User: A lone tryptophan sits among the helices of this site on the target, a TetR/AcrR family transcriptional regulator C-terminal domain-containing protein from Eubacteriales.

The target sequence is: MEQKKDLTKKLIAESFQSLLEKHPFDKITIRMITDQAGLIRPTFYNHFQDKYDLVEWIFSEDIVSEVDRLLQHGMQQEAIKFLFTGIHKNRKFYAKMLQVSGQNSLEEVLVRRLEELFRREITEKGIKDIPQNRVLNVTYVSRYYALGLATSIEAWLAGGDNEVSVDELTEAYEFLITHSIYDIINEGV

The starting design, an 88-residue minibinder, is: SDSEEEFDALFWSGFRFVRRQIRRAYRRLQRRSSRMSKEEKKEFLIRSAEDIAASILERYGGNPVLVFLLFGAVLHYFLMLLIQVDNS

Predicted structure:
Amino acid sequence: MEQKKDLTKKLIAESFQSLLEKHPFDKITIRMITDQAGLIRPTFYNHFQDKYDLVEWIFSEDIVSEVDRLLQHGMQQEAIKFLFTGIHKNRKFYAKMLQVSGQNSLEEVLVRRLEELFRREITEKGIKDIPQNRVLNVTYVSRYYALGLATSIEAWLAGGDNEVSVDELTEAYEFLITHSIYDIINEGV
Amino acid sequence: SDSEEEFDALFWSGFRFVRRQIRRAYRRLQRRSSRMSKEEKKEFLIRSAEDIAASILERYGGNPVLVFLLFGAVLHYFLMLLIQVDNS
Repeated sequence: MEQKKDLTKKLIAESFQSLLEKHPFDKITIRMITDQAGLIRPTFYNHFQDKYDLVEWIFSEDIVSEVDRLLQHGMQQEAIKFLFTGIHKNRKFYAKMLQVSGQNSLEEVLVRRLEELFRREITEKGIKDIPQNRVLNVTYVSRYYALGLATSIEAWLAGGDNEVSVDELTEAYEFLITHSIYDIINEGV
Repeated sequence: SDSEEEFDALFWSGFRFVRRQIRRAYRRLQRRSSRMSKEEKKEFLIRSAEDIAASILERYGGNPVLVFLLFGAVLHYFLMLLIQVDNS
């Protein structure tokens, strides 16, 4: 039952991604998607509210679901590497979709989904020794890390032929989230 | 609560503002990059980050929490671009 719904969603997603190679996001209509998939427009709306909802689903299926599963098993390093690997495997799609503006755009979805993941990790692992002030609460800490990671990913994909490798990015990110700037300055200077 | 909703709305407004500034700077870099040395690209990126930070302070300076978050976004974006310029 759920597998049948996933197959239809996958057909719609494959059609959309194929069209995105040839057309700007704004010019891809639901009719174009369904015609190419051999479906009718009501079938699209049975599964997705709009193109933005479809893009969020692709991101969730490709990346967030497995990142979430890895984190639930305590595999933080593997989750981070899977995130960057997944984005890189479909880099043309993500590079193009992260340039789209607006409410519910992939860029905003990325920030929200990363914030949700960081919030859950902080909540489930417990909050220890956080100073009592209005900046250092779960919401702000989660957003701080989500914004940093999301904006780094956007800049990473903007590098084109000069983009750092997945391994370099993974190593850098793991190092920066486990060390304070004071630790880096003290030890590396 | 109402103050949390107000801050959330302001946060997304600020994020969209910063993103517009970043994209403007990136497009300016793209148009000029074939004529620029590596050092010129780095100077352009640093100045762009400084200009955007100044714009954040001008627009949101009354909210230090928001400024802190938005500076973080600017820093992460331009630092990654600077690293990638060095790889070129």

How do they meet?

Advisor: All structures and outcomes here are computed predictions, plausible but not confirmed by measurement. The binder's first helix lays aromatic and charged side chains against the target, while its third runs from target Tyr140 to that tryptophan, Trp156. Each mutant is made from the best design so far and compared with it.

User: Binder Phe68 rests on target Tyr144. What is the net effect of changing phenylalanine 68 to serine?

Advisor: No net effect on binding is predicted, so the starting design stays. Serine gives up the packing but hydrogen-bonds to target Tyr140, which may compensate.

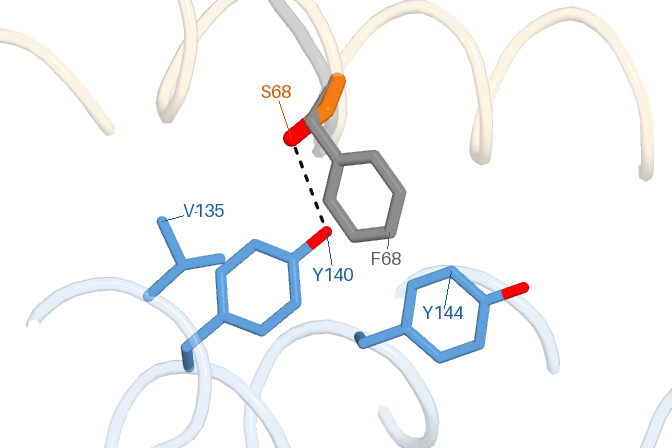
Phenylalanine 68 to serine near target Tyr140 and Tyr144, with the old side chain gray, the new one orange and target residues blue. Dashes in these pictures mark polar contacts in a single prediction; the text goes by what most predictions agree on, which may be fewer bonds.

User: Binder Ala73 grazes target Thr151. True or false: alanine 73 to glycine would boost affinity.

Advisor: True, predicted affinity goes up, and the mutation is kept. The glycine backbone hydrogen-bonds to target Thr151. Removing the methyl group probably lets the helix approach more closely.

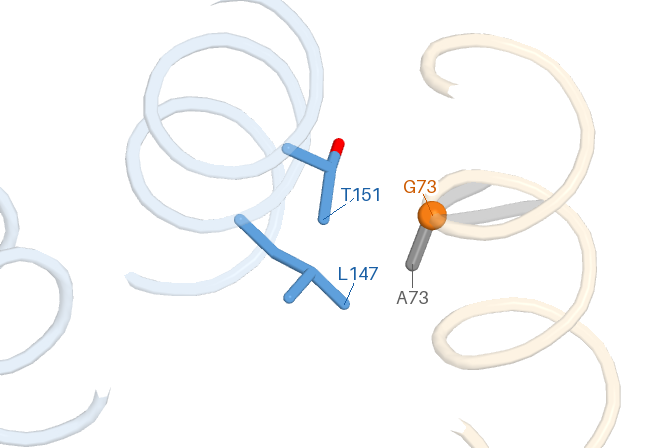
Alanine 73 to glycine, beside target Leu147 and Thr151.

User: Binder Leu69 lies against target Tyr140, Arg143 and Tyr144. Does the leucine 69 to isoleucine mutant retain, exceed or fall short of the binding of the best design so far?

Advisor: It exceeds it in the model and is carried forward. Isoleucine touches the same residues, so the contacts don't explain the gain, though its branching may fit better.

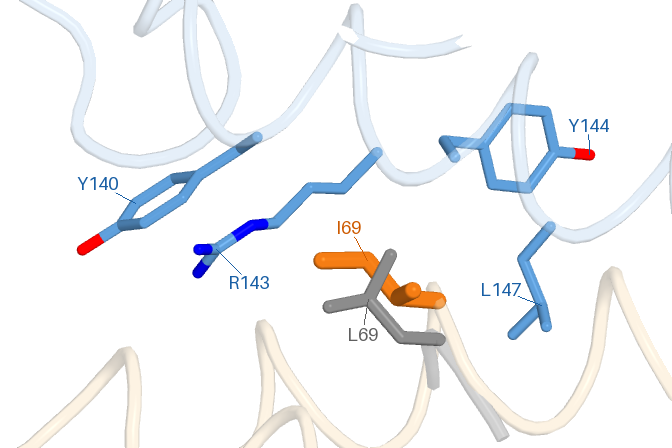
Leucine 69 to isoleucine, with target Tyr140, Arg143 and Tyr144.

User: Binder Arg23 hydrogen-bonds to target Ser101 and the backbone of Leu98 and Gln99, and forms salt bridges with Glu107 and Glu154. After changing arginine 23 to tryptophan, how does the binder compare?

Advisor: It is predicted to bind worse, so arginine stays. Tryptophan keeps only the packing against target Gln99, and its ring apparently cannot make up for the lost polar network.

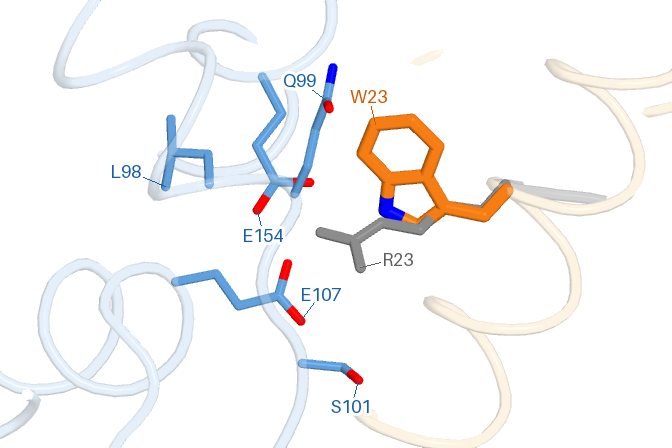
Arginine 23 to tryptophan, among target Leu98, Gln99, Ser101, Glu107 and Glu154.

User: Binder Val65 touches target Tyr140. What is the net effect of valine 65 to isoleucine?

Advisor: Computed binding is about the same, and valine remains. Isoleucine meets the same tyrosine, so its extra carbon seems to add little.

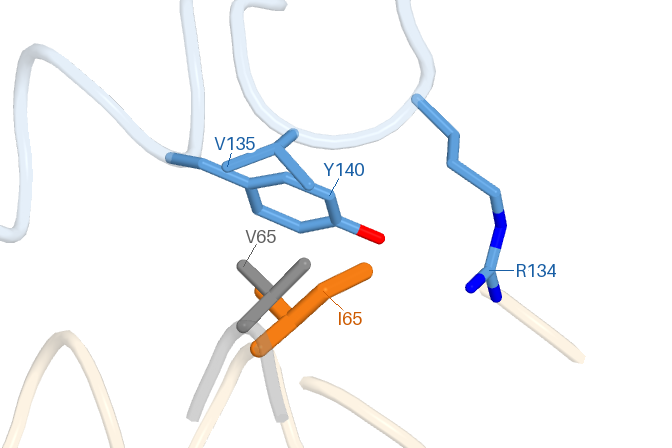
Valine 65 to isoleucine, near target Arg134, Val135 and Tyr140.

User: Binder Leu81 sits against target Ala155. True or false: leucine 81 to methionine would raise affinity.

Advisor: False; expected affinity stays level, and leucine is retained. Methionine also covers target Ala155, suggesting that either aliphatic shape fits.

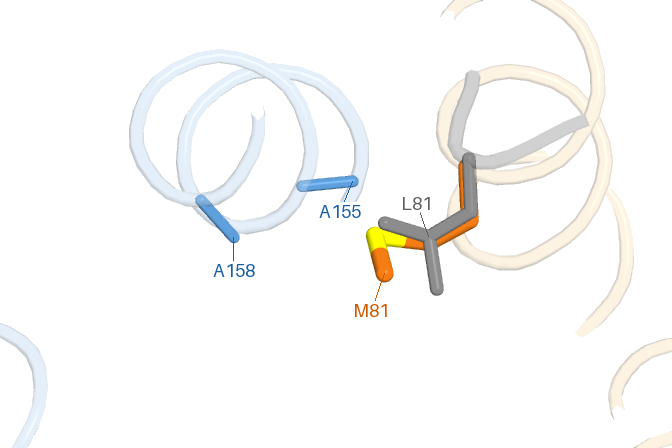
Leucine 81 to methionine, beside target Ala155 and Ala158.

User: Binder Gln84 hydrogen-bonds to the target backbone at Ala155 and Val164, and nestles against Trp156 and the loop from Asn162 to Val164. Does glutamine 84 to phenylalanine retain, exceed or fall short of the current binding?

Advisor: It is predicted to retain it, so the best design so far is unchanged. The ring lies against target Ala155, Trp156 and Val164, while binder Leu79 reaches target Leu176 and binder Met80 trades target Trp156 for Ala172 and Tyr173. Nonpolar contact may offset the lost hydrogen bonds.

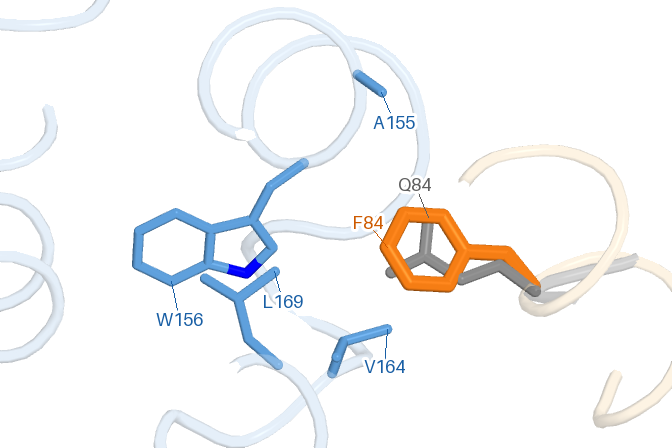
Glutamine 84 to phenylalanine near target Ala155, Trp156 and Val164, with the old binder laid onto the new pose.

User: Binder Arg16 forms a salt bridge with target Glu108, and binder Tyr77 covers target Thr151, Glu154 and Ala155. Following arginine 16 to asparagine and tyrosine 77 to lysine, how does the mutant compare?

Advisor: Its predicted binding is far worse, and neither mutation is kept. The model cannot place this mutant reliably, so its contacts are unknown. Losing the salt bridge, the aromatic packing or both could be responsible.

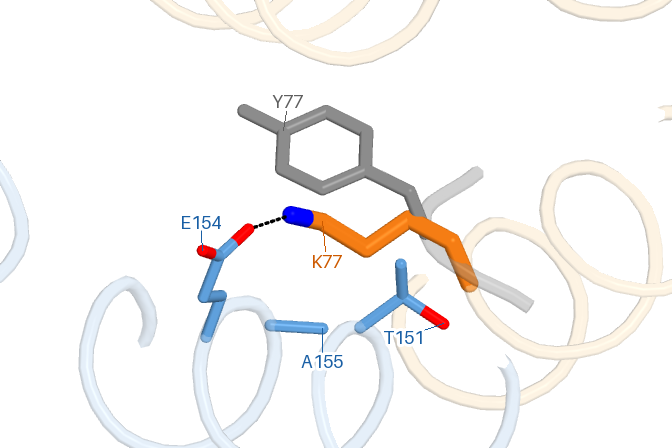
Tyrosine 77 to lysine, with target Thr151, Glu154 and Ala155.

User: Back at binder Leu81, next to target Ala155, what is the net effect of leucine 81 to tyrosine?

Advisor: A large net loss in binding is predicted, so leucine stays. Tyrosine rests on target Ala158 instead. Since methionine is tolerated, the rigid, bulky ring probably fails to fit against target Ala155.

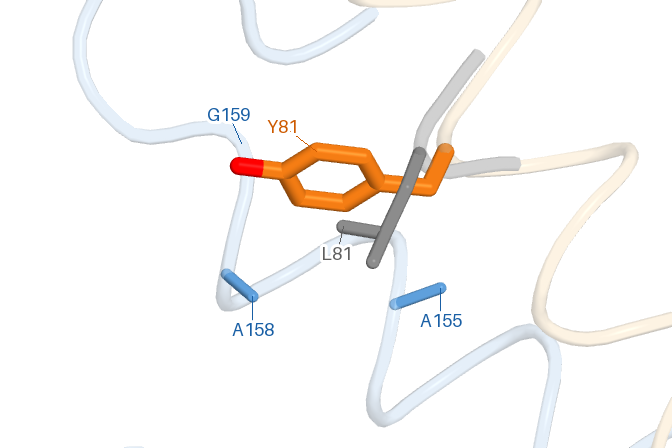
Leucine 81 to tyrosine, near target Ala155, Ala158 and Gly159.

User: Binder His76 contacts target Gly148 and Tyr173, and binder Leu81 still meets target Ala155. True or false: histidine 76 to glutamine together with leucine 81 to tyrosine would boost affinity.

Advisor: False; modelled affinity drops sharply, and the pair is discarded. Glutamine stays against target Gly148 and hydrogen-bonds to Ser152. The new tyrosine again sits on target Ala158, whose backbone loses its hydrogen bond to binder Tyr26. The tyrosine is the likely cause, since it does badly alone.

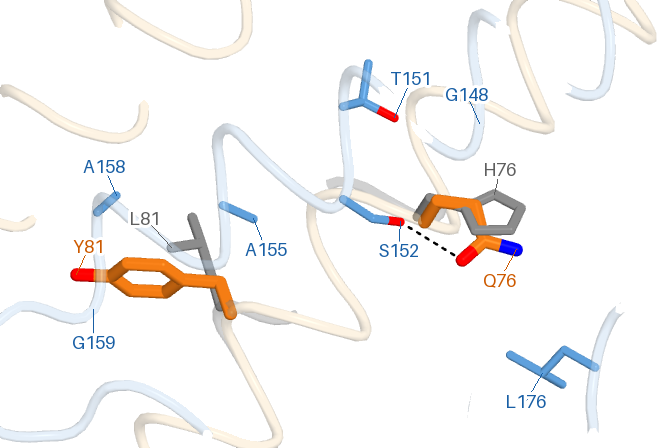
Histidine 76 to glutamine and leucine 81 to tyrosine, with target Gly148, Ser152, Ala155 and Ala158.

User: Binder Leu70 only brushes target Leu147. Does leucine 70 to aspartate retain, exceed or fall short of the current binding?

Advisor: It falls far short in the prediction and is dropped. Aspartate makes equally slight contact, so the contacts offer no explanation. A charge in nonpolar surroundings may disturb the binder's own packing.

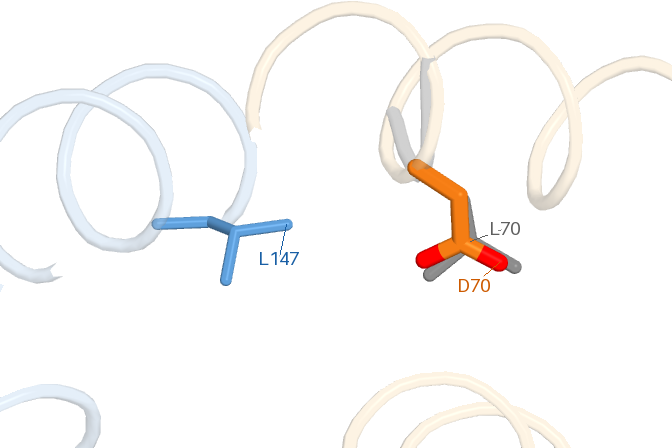
Leucine 70 to aspartate, beside target Leu147.

User: Binder Phe15 presses against target Glu107, Glu108, Val111 and Leu147. Following phenylalanine 15 to lysine, how does the binder compare?

Advisor: It is expected to bind better and becomes the best design so far. Lysine forms salt bridges with target Glu107 and Glu108 while still touching Leu147, although binder Arg23 loses its bridge to target Glu107. A carbon chain with a positive tip likely suits this border between nonpolar and acidic surface.

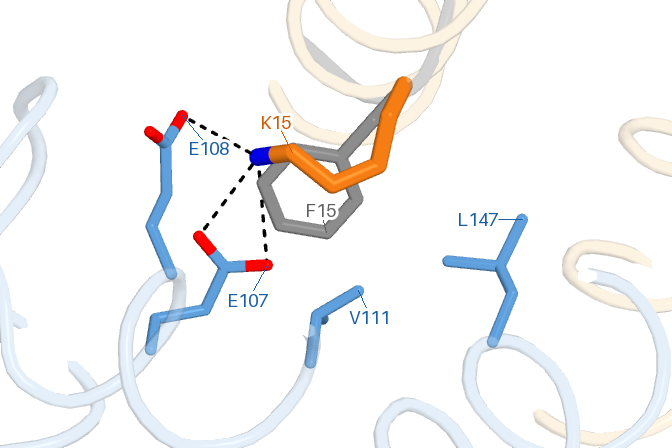
Phenylalanine 15 to lysine, among target Glu107, Glu108, Val111 and Leu147.

User: Binder Ile83 just reaches target Val164. What is the net effect of isoleucine 83 to phenylalanine?

Advisor: A net loss in computed binding, so isoleucine remains. The ring gains contact with target Val164 and Glu168, but binder Met80 and Gln84 come off target Trp156, and the glutamine loses its hydrogen bond to target Val164. The added bulk seems to dislodge its neighbors.

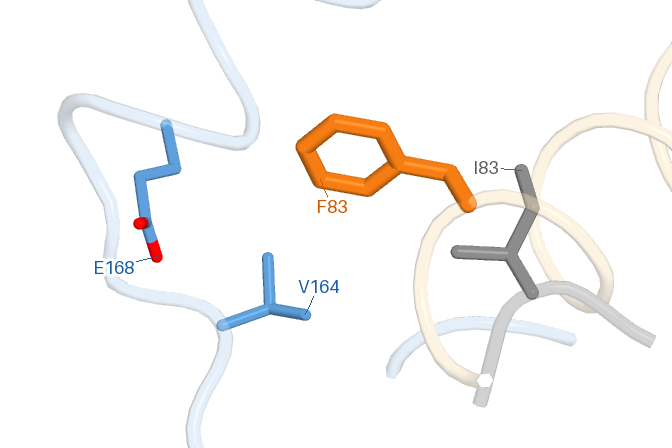
Isoleucine 83 to phenylalanine, near target Val164 and Glu168.

User: Binder Gln84 still bonds to the target backbone at Ala155 and Val164, beside Trp156. True or false: glutamine 84 to glutamate would improve affinity.

Advisor: False; predicted affinity falls steeply, and glutamine stays. Glutamate only skims this pocket. It cannot donate hydrogen bonds to backbone carbonyls, but neither can the tolerated phenylalanine. The likelier problem is a negative charge near target Glu163, with no compensating packing.

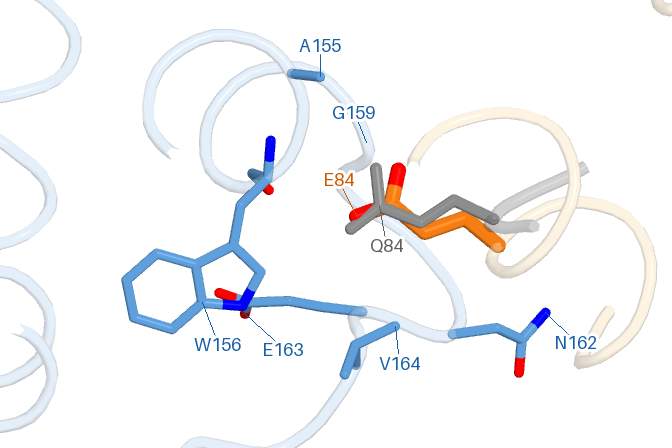
Glutamine 84 to glutamate, with target Ala155, Trp156, Glu163 and Val164.

User: Binder Arg19 hydrogen-bonds to target Ser101 and the Leu98 backbone, and forms salt bridges with Glu107 and Glu154. Binder His76 touches target Gly148. Does arginine 19 to phenylalanine with histidine 76 to serine retain, exceed or fall short of the current binding?

Advisor: It is predicted to exceed it, and both mutations are kept. Phenylalanine spreads over target Glu107, Ala150, Thr151 and Glu154, serine stays against target Gly148, and binder Ile22 now meets target Thr151. The new packing may outweigh the lost polar bonds, but neither mutation appears alone, so the credit cannot be assigned.

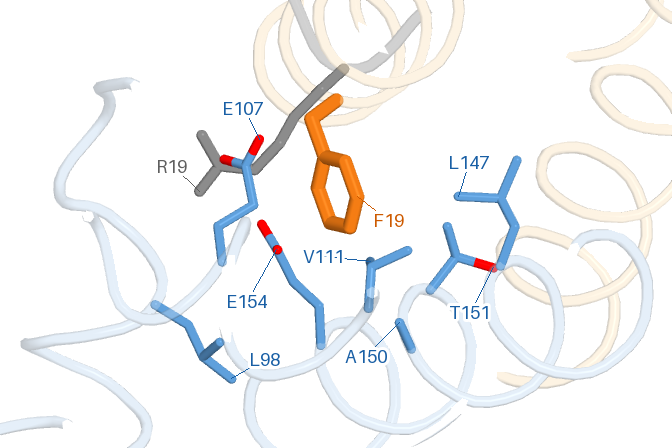
Arginine 19 to phenylalanine, among target Glu107, Ala150, Thr151 and Glu154.

User: Which design is best overall?

Advisor: That mutant, which is predicted to bind far better than the start. It combines alanine 73 to glycine, leucine 69 to isoleucine, phenylalanine 15 to lysine, arginine 19 to phenylalanine and histidine 76 to serine.

Its sequence is: SDSEEEFDALFWSGKRFVFRQIRRAYRRLQRRSSRMSKEEKKEFLIRSAEDIAASILERYGGNPVLVFILFGGVLSYFLMLLIQVDNS

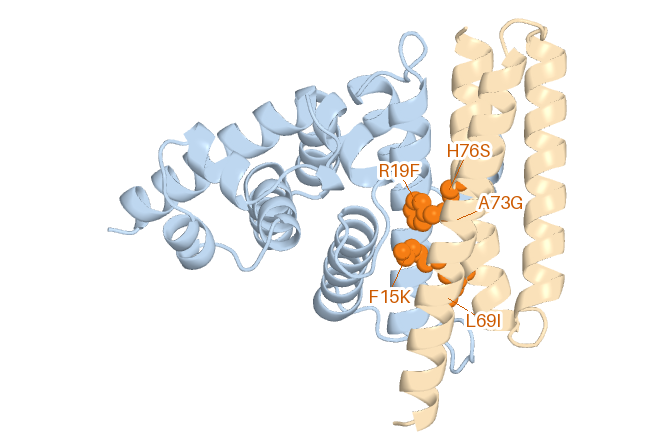
The final complex, with the target pale blue, the binder pale orange and side chains that differ from the start as orange spheres.

User: What does this target want from a binder?

Advisor: On the binder's first helix, the predictions favor positive side chains at 15 and 23, facing target Glu107, Glu108 and Glu154. They also favor phenylalanine at 19, at least when paired with serine at 76. Binder Phe7, Asp8, Phe11, Trp12 and Tyr26 contribute contacts but are never varied, while Arg16 and Tyr77 look worth keeping, judged only as a pair.

On the third helix, they favor isoleucine at 69 against target Tyr140, Arg143 and Tyr144, glycine at 73 against target Thr151, and leucine or methionine at 81 against target Ala155. Beside target Trp156, binder position 84 accepts neutral glutamine or phenylalanine. Binder positions 65 and 68 show some latitude.

In the binder, the predictions argue against tryptophan at 23, tyrosine at 81, phenylalanine at 83, and negative charge at 70 or 84.